# Fitting a minibinder to arginines, strands and prolines

How does a small protein grip a surface that mixes charged, flexible arginines with nonpolar patches and a run of prolines? The charges need water or polar partners, while the proline rings offer nonpolar surface and no backbone hydrogen-bond donor. That is the problem posed by our target, the histone acetyltransferase Rv0428c-like SH3 domain-containing protein from Streptosporangiales.

Target sequence: MSARFAARLVVSISGADVGQRISLRRRLPTGEYSDVVGVLESWSNKVLAVRRRDGELVEVPEEIMVAAKVVPPQPPPRRRPRRPEPEDG

The binder has 66 residues and meets it mainly through three strands and a helix.

Starting sequence: SNIEIIVESTKLEYDDGSIGYIVWIPYKANGGEIVGIEAAFVDEDDYKSAKSTEELYELAMEKINQ

Folding the sequences together gives this model.
Amino acid sequence: MSARFAARLVVSISGADVGQRISLRRRLPTGEYSDVVGVLESWSNKVLAVRRRDGELVEVPEEIMVAAKVVPPQPPPRRRPRRPEPEDG
Amino acid sequence: SNIEIIVESTKLEYDDGSIGYIVWIPYKANGGEIVGIEAAFVDEDDYKSAKSTEELYELAMEKINQ
Repeated sequence: MSARFAARLVVSISGADVGQRISLRRRLPTGEYSDVVGVLESWSNKVLAVRRRDGELVEVPEEIMVAAKVVPPQPPPRRRPRRPEPEDG
Repeated sequence: SNIEIIVESTKLEYDDGSIGYIVWIPYKANGGEIVGIEAAFVDEDDYKSAKSTEELYELAMEKINQ
């Protein structure tokens, strides 16, 4: 989208992603953003239910969701292993 | 400048203790409204290597464009 703002919307999840770990950013009534990371357990009635790793279920109305992305199930490989040898000088 | 660059990040913890980051790049119009958001996943080593907001922005954009 070159002419508008050189920006992309990152709500790249759908109901097909139920069961996947996601990172969801929501806008609180204070205007601040709050991030919820967890497994998307359901998405119905315009509400996403996200299960955090500690077991807490967070329900997020679609209307306050500003971005969401499926996160990798494991971290990407580390950068090319370089062995920086500590040297005294 | 006409465009404000904002970079924010969210820490991701994995079950094996590994750490990664989602780097969010909200894009604001002149009125301060968010008109777009880009995001990149950045591993811990890359994240810590960035020394400024502009470096983190450039790193995230490289990941997005890959």

Nothing here was measured: the structures are computed, and each effect is judged by a prediction model's score for the interface. Each mutant is made from, and compared with, the best design so far, called the reference. Target residues are labelled as such, and all others are the binder's.

## The third strand

What happens with G36K/E38D, which adds a positive charge and shortens an acid on the third strand?

Prediction: the pair is neutral, and the reference stands. E38 rests against target R8, whereas D38 has no steady partner. G36 grazes target A7 and R8, and K36 merely grazes target L9 and V10. The E38 contact seems dispensable, unless the two mutations offset each other.

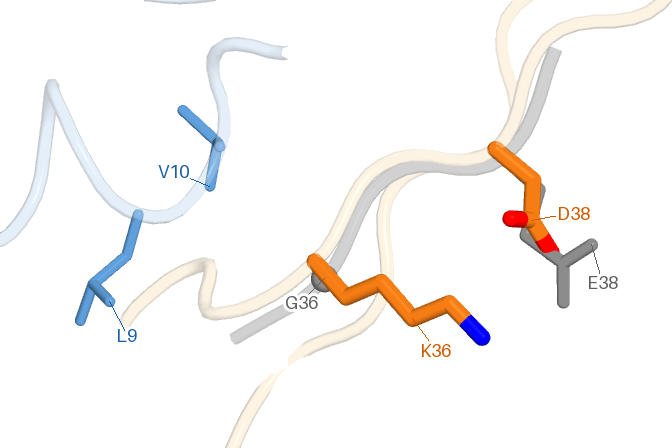
G36K/E38D near target L9 and V10, with the old binder laid onto the new pose, old side chains in gray, new ones in orange and target residues in blue. Here and below, any dashes link polar atoms that lie close in one sampled model; only those that persist from model to model count as bonds in the text.

And D43S, which swaps an acid for a small hydroxyl side chain?

Prediction: beneficial, and this mutant becomes the reference. D43 brushes target P76, P77 and R79, while S43 brushes the same prolines and target R78. Nearby, D46 gains packing on target R78 and a hydrogen bond to the backbone of target R79, and I37 shifts from target A67 to target R25. The benefit may come from these neighbouring adjustments more than from serine itself.

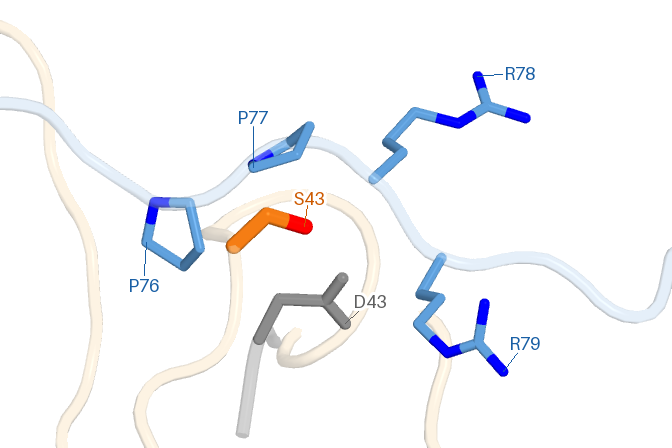
D43S beside target P76, P77, R78 and R79.

Does a single added methyl group, G36A, matter?

Prediction: it is tolerated, with no change of reference. Glycine has no steady contact here, and alanine only skims target R8, while I37 loses its packing on target R25.

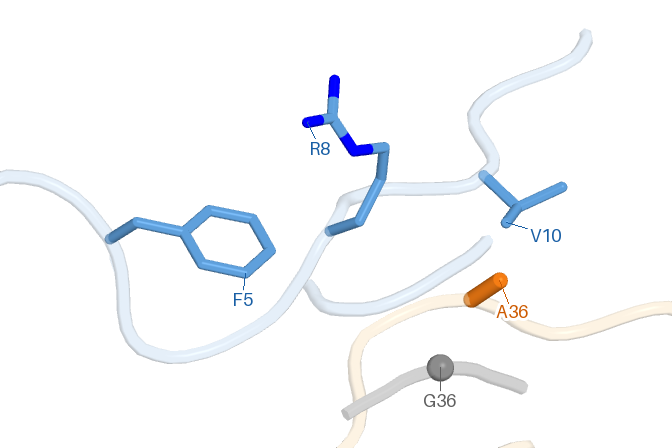
G36A with target F5, R8 and V10.

## Across the sheet and its loop

What does E8L do, replacing an acid with a hydrocarbon on the first strand?

Prediction: the mutant is inferior by the score and is set aside. Leucine still lies against target R25 but cannot form the salt bridge that glutamate makes. New contacts appear at target A67 and K69, yet L12 leaves target V71, I34 leaves target Y33, and Y14 loses its hydrogen bond to target P72. The charge pair may help position the whole sheet.

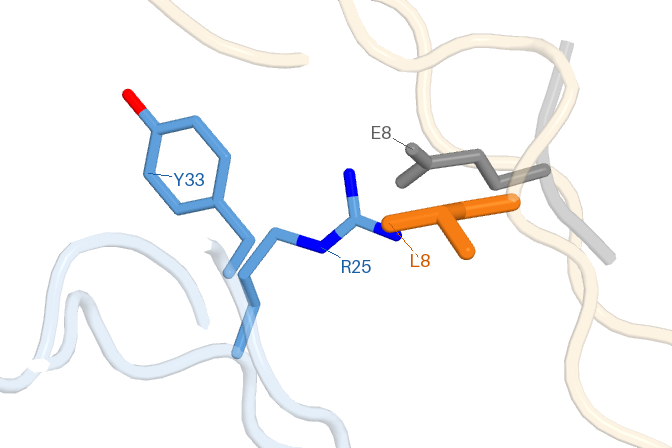
E8L with target R25 and Y33.

Suppose we enlarge residues on the second and third strands with G20K/V35L?

Prediction: strongly deleterious, so neither is kept. In the reference, G20 lightly touches target P75 and V35 has no steady partner. The mutant cannot be placed with confidence. A long, charged lysine may fit poorly beside the proline, but this pair cannot separate the two effects.

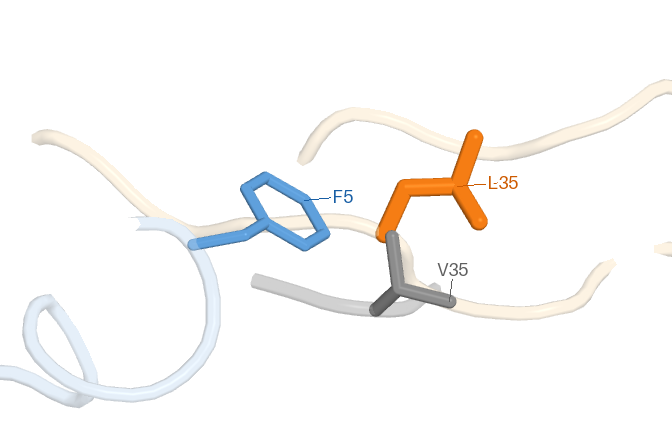
V35L near target F5, with the mutant laid onto the earlier design's pose.

What about G20A/I34L, which adds a methyl on the second strand and moves a side-chain branch in the loop?

Prediction: advantageous, and both mutations enter the reference. A20 now sits against target P75, while S18 gives up that contact. L34 lies on target Y33, as I34 did. A methyl against a proline ring is a plausible nonpolar gain, though either mutation could be responsible.

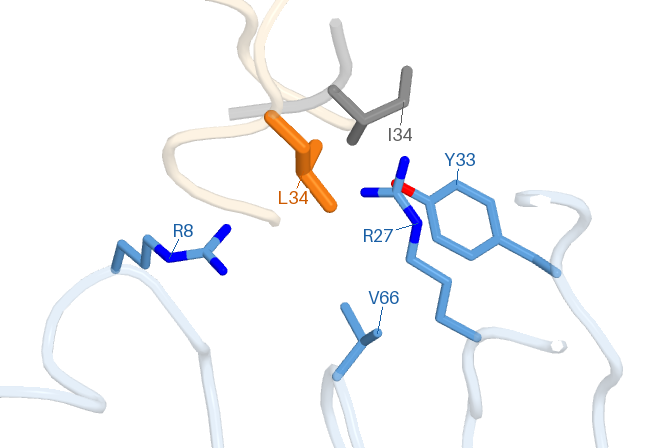
I34L among target R8, R27, Y33 and V66.

How does this arginine-rich target receive two more acids, T10D/W24E?

Prediction: modelled affinity falls steeply, and the reference is retained. T10 hydrogen-bonds to target D35, and W24 spreads over target S23, R25 and A67. With no reliable pose for the mutant, we can only infer that aspartate repels target D35, that glutamate cannot replace the broad indole surface, or both.

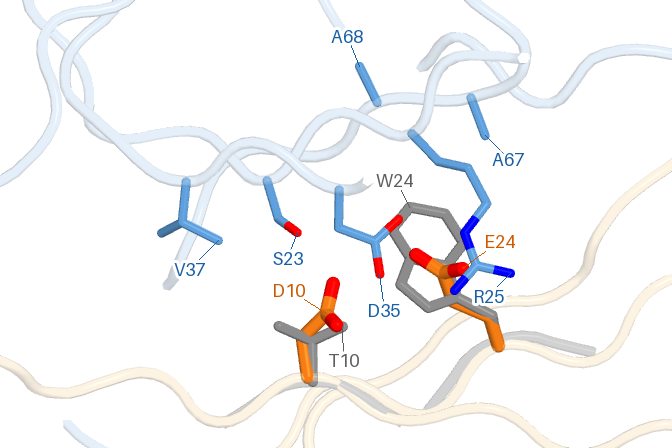
T10D/W24E laid onto the earlier design's pose, with target S23, R25, D35, V37, A67 and A68.

What follows from trimming the loop's leucine with L34A?

Prediction: damaging, so leucine stays. Where L34 nestles against target Y33, alanine makes only glancing contact with target R27 and Y33. It is probably too short to cover the ring.

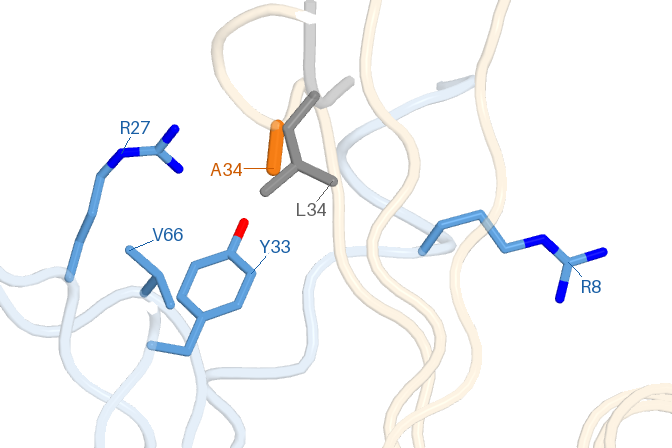
L34A with target R8, R27, Y33 and V66.

And a mid-sized residue there with an acid next door, L34V/V35E?

Prediction: inferior to the reference by the score, and not adopted. V34 scarcely reaches target Y33, and E35 loses the faint contact that V35 has with target R8. Reduced reach at position 34 would agree with the alanine result, although the acid may contribute.

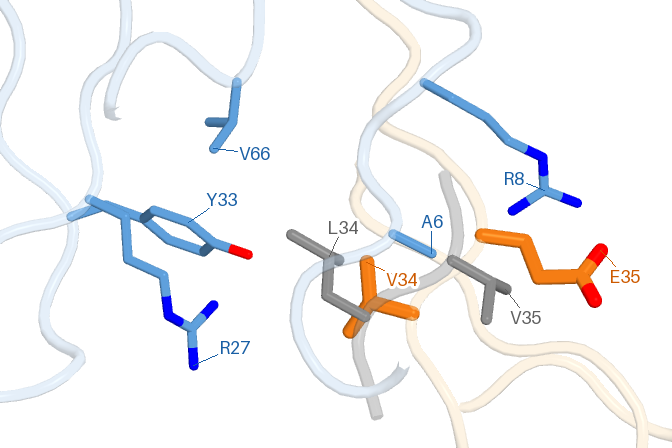
L34V/V35E with target A6, R8, R27, Y33 and V66.

## Opposite the prolines

How does a branched side chain, A20V, fare on the second strand?

Prediction: neutral, so alanine remains. Valine leans on target P76 in place of target P75. Meanwhile E13 loses its salt bridge to target R53, and I22 its packing on target S23. The contacts do not explain why these losses go unpenalized.

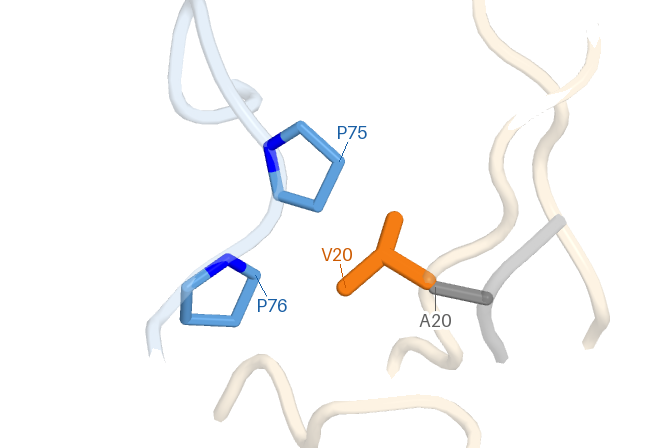
A20V beside target P75 and P76.

What if the first strand trades an aromatic ring for an acid, Y14E?

Prediction: severely damaging, and the mutant is dropped. Y14 lies along target V71 through P75 and hydrogen-bonds to the backbone of target P72 and Q74. With glutamate, no dependable binding arrangement emerges. Aromatic rings stack well on prolines, so tyrosine likely serves as an anchor, supplying both a flat face and a hydrogen-bond donor.

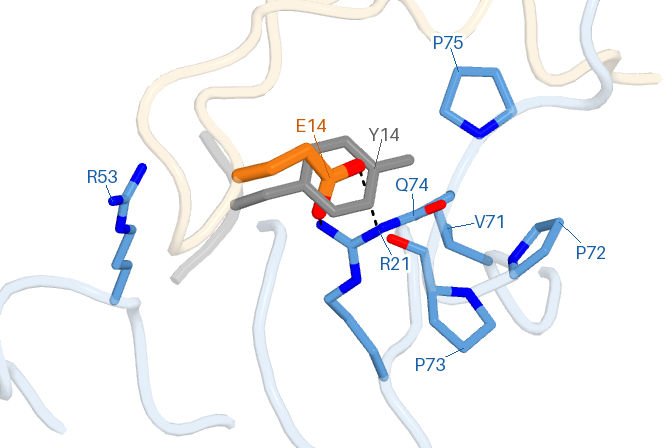
Y14E with target R21, R53 and V71 through P75.

## The helices and the sheet's flanks

Back on the third strand, what does G36E do?

Prediction: it is tolerated, and the reference is unchanged. Glycine only grazes target R8, whereas glutamate packs against target F5 and R8 and forms a salt bridge with the latter. The added contacts bring no evident reward, perhaps because the charges are equally well served by water.

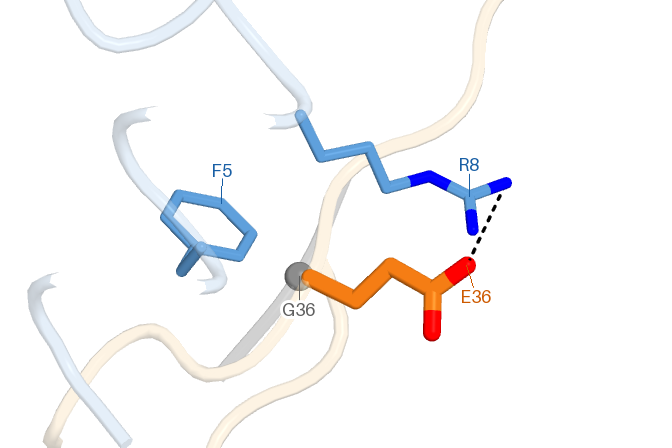
G36E with target F5 and R8.

Now Y14L/D46W: what comes of leucine on the first strand and tryptophan on the first helix?

Prediction: far inferior by the score, so both are discarded. The pair removes the tyrosine that lines the target's prolines, along with the aspartate that contacts target R78 and hydrogen-bonds to the backbone of target R79. The resulting pose is uncertain. Given Y14E, losing the ring may be enough, but D46W is not tested alone.

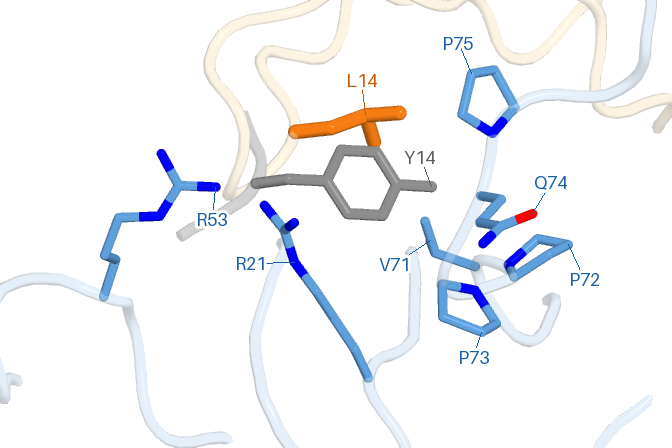
Y14L with target R21, R53 and V71 through P75.

What is the effect of shortening an acid on the second helix, E62D?

Prediction: neutral, and glutamate is kept. The salt bridge to target R79 fades to a light touch, and S43 loses its packing on target R78. Neither contact appears essential.

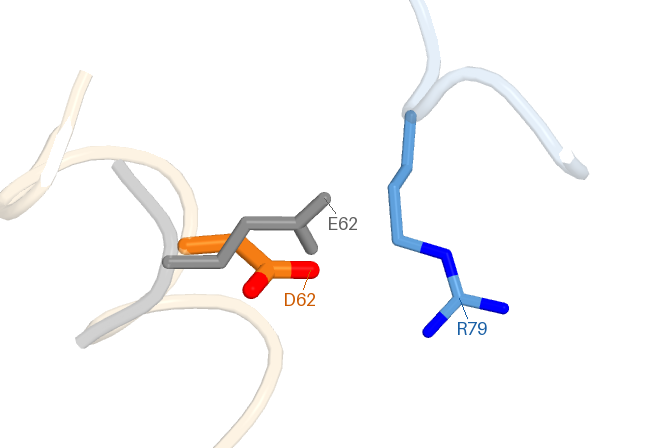
E62D near target R79.

What about P26M/V35L, with longer nonpolar residues on the second and third strands?

Prediction: computed affinity rises sharply, and this mutant becomes the reference. P26 has no steady target contact, but M26 settles against target Y33. Position 35 remains marginal, brushing target L9 instead of target R8. Methionine suits aromatic surfaces, and removing proline may also relax the strand, though neither mutation is isolated. Since V35L is compatible with this design, suspicion for the G20K/V35L result falls more on the lysine.

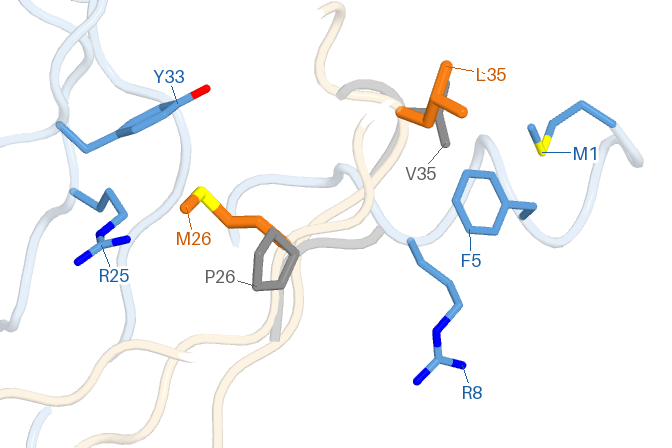
P26M/V35L with target M1, F5, R8, R25 and Y33.

What does E62Q do, keeping the side chain's length but removing its charge?

Prediction: it is tolerated, and the reference holds. Glutamine only skims target R79, with which glutamate forms a salt bridge. A39 gains packing on target K69 and K63 a hydrogen bond to the backbone of target P77, while I37 leaves target R25. As with E62D, the bridge looks optional.

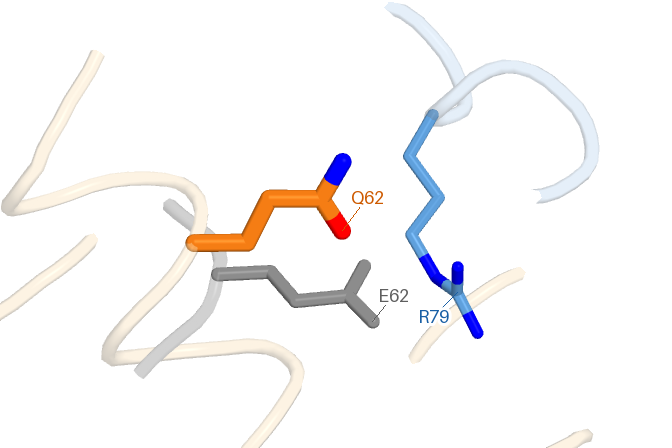
E62Q near target R79.

## The whole interface

The best design carries G20A/P26M/I34L/V35L/D43S. It is far superior to the start by the score, and its interface is predicted with confidence.

Final sequence: SNIEIIVESTKLEYDDGSIAYIVWIMYKANGGELLGIEAAFVSEDDYKSAKSTEELYELAMEKINQ

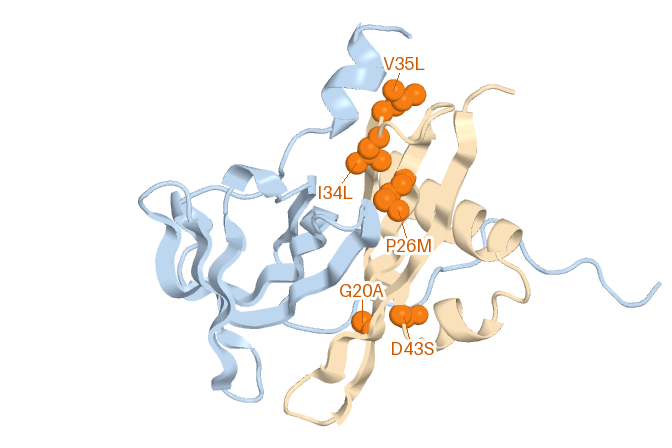
The final complex, with the target in pale blue, the binder in pale orange and side chains that differ from the start as orange spheres.

So what does this target want? The predictions favor tyrosine at position 14 along the target's prolines and an acid at 8 facing target R25. They also favor keeping the broad ring of W24 and the hydroxyl of T10, although these are tested only together. Alanine or valine suits position 20, and serine is preferred to aspartate at 43.

Near target Y33, they favor nonpolar side chains with reach: methionine at 26, introduced with leucine at 35, and leucine over alanine at 34. In the final model, however, M26 and K28 are the residues that pack on that ring.

The predictions argue against replacing Y14 or making position 8 nonpolar and, less certainly, against lysine at 20 or acids at 10 and 24. Salt bridges need judging one by one: the bridge from position 8 appears to matter, whereas adding one at 36 or removing one at 62 leaves predicted affinity about the same.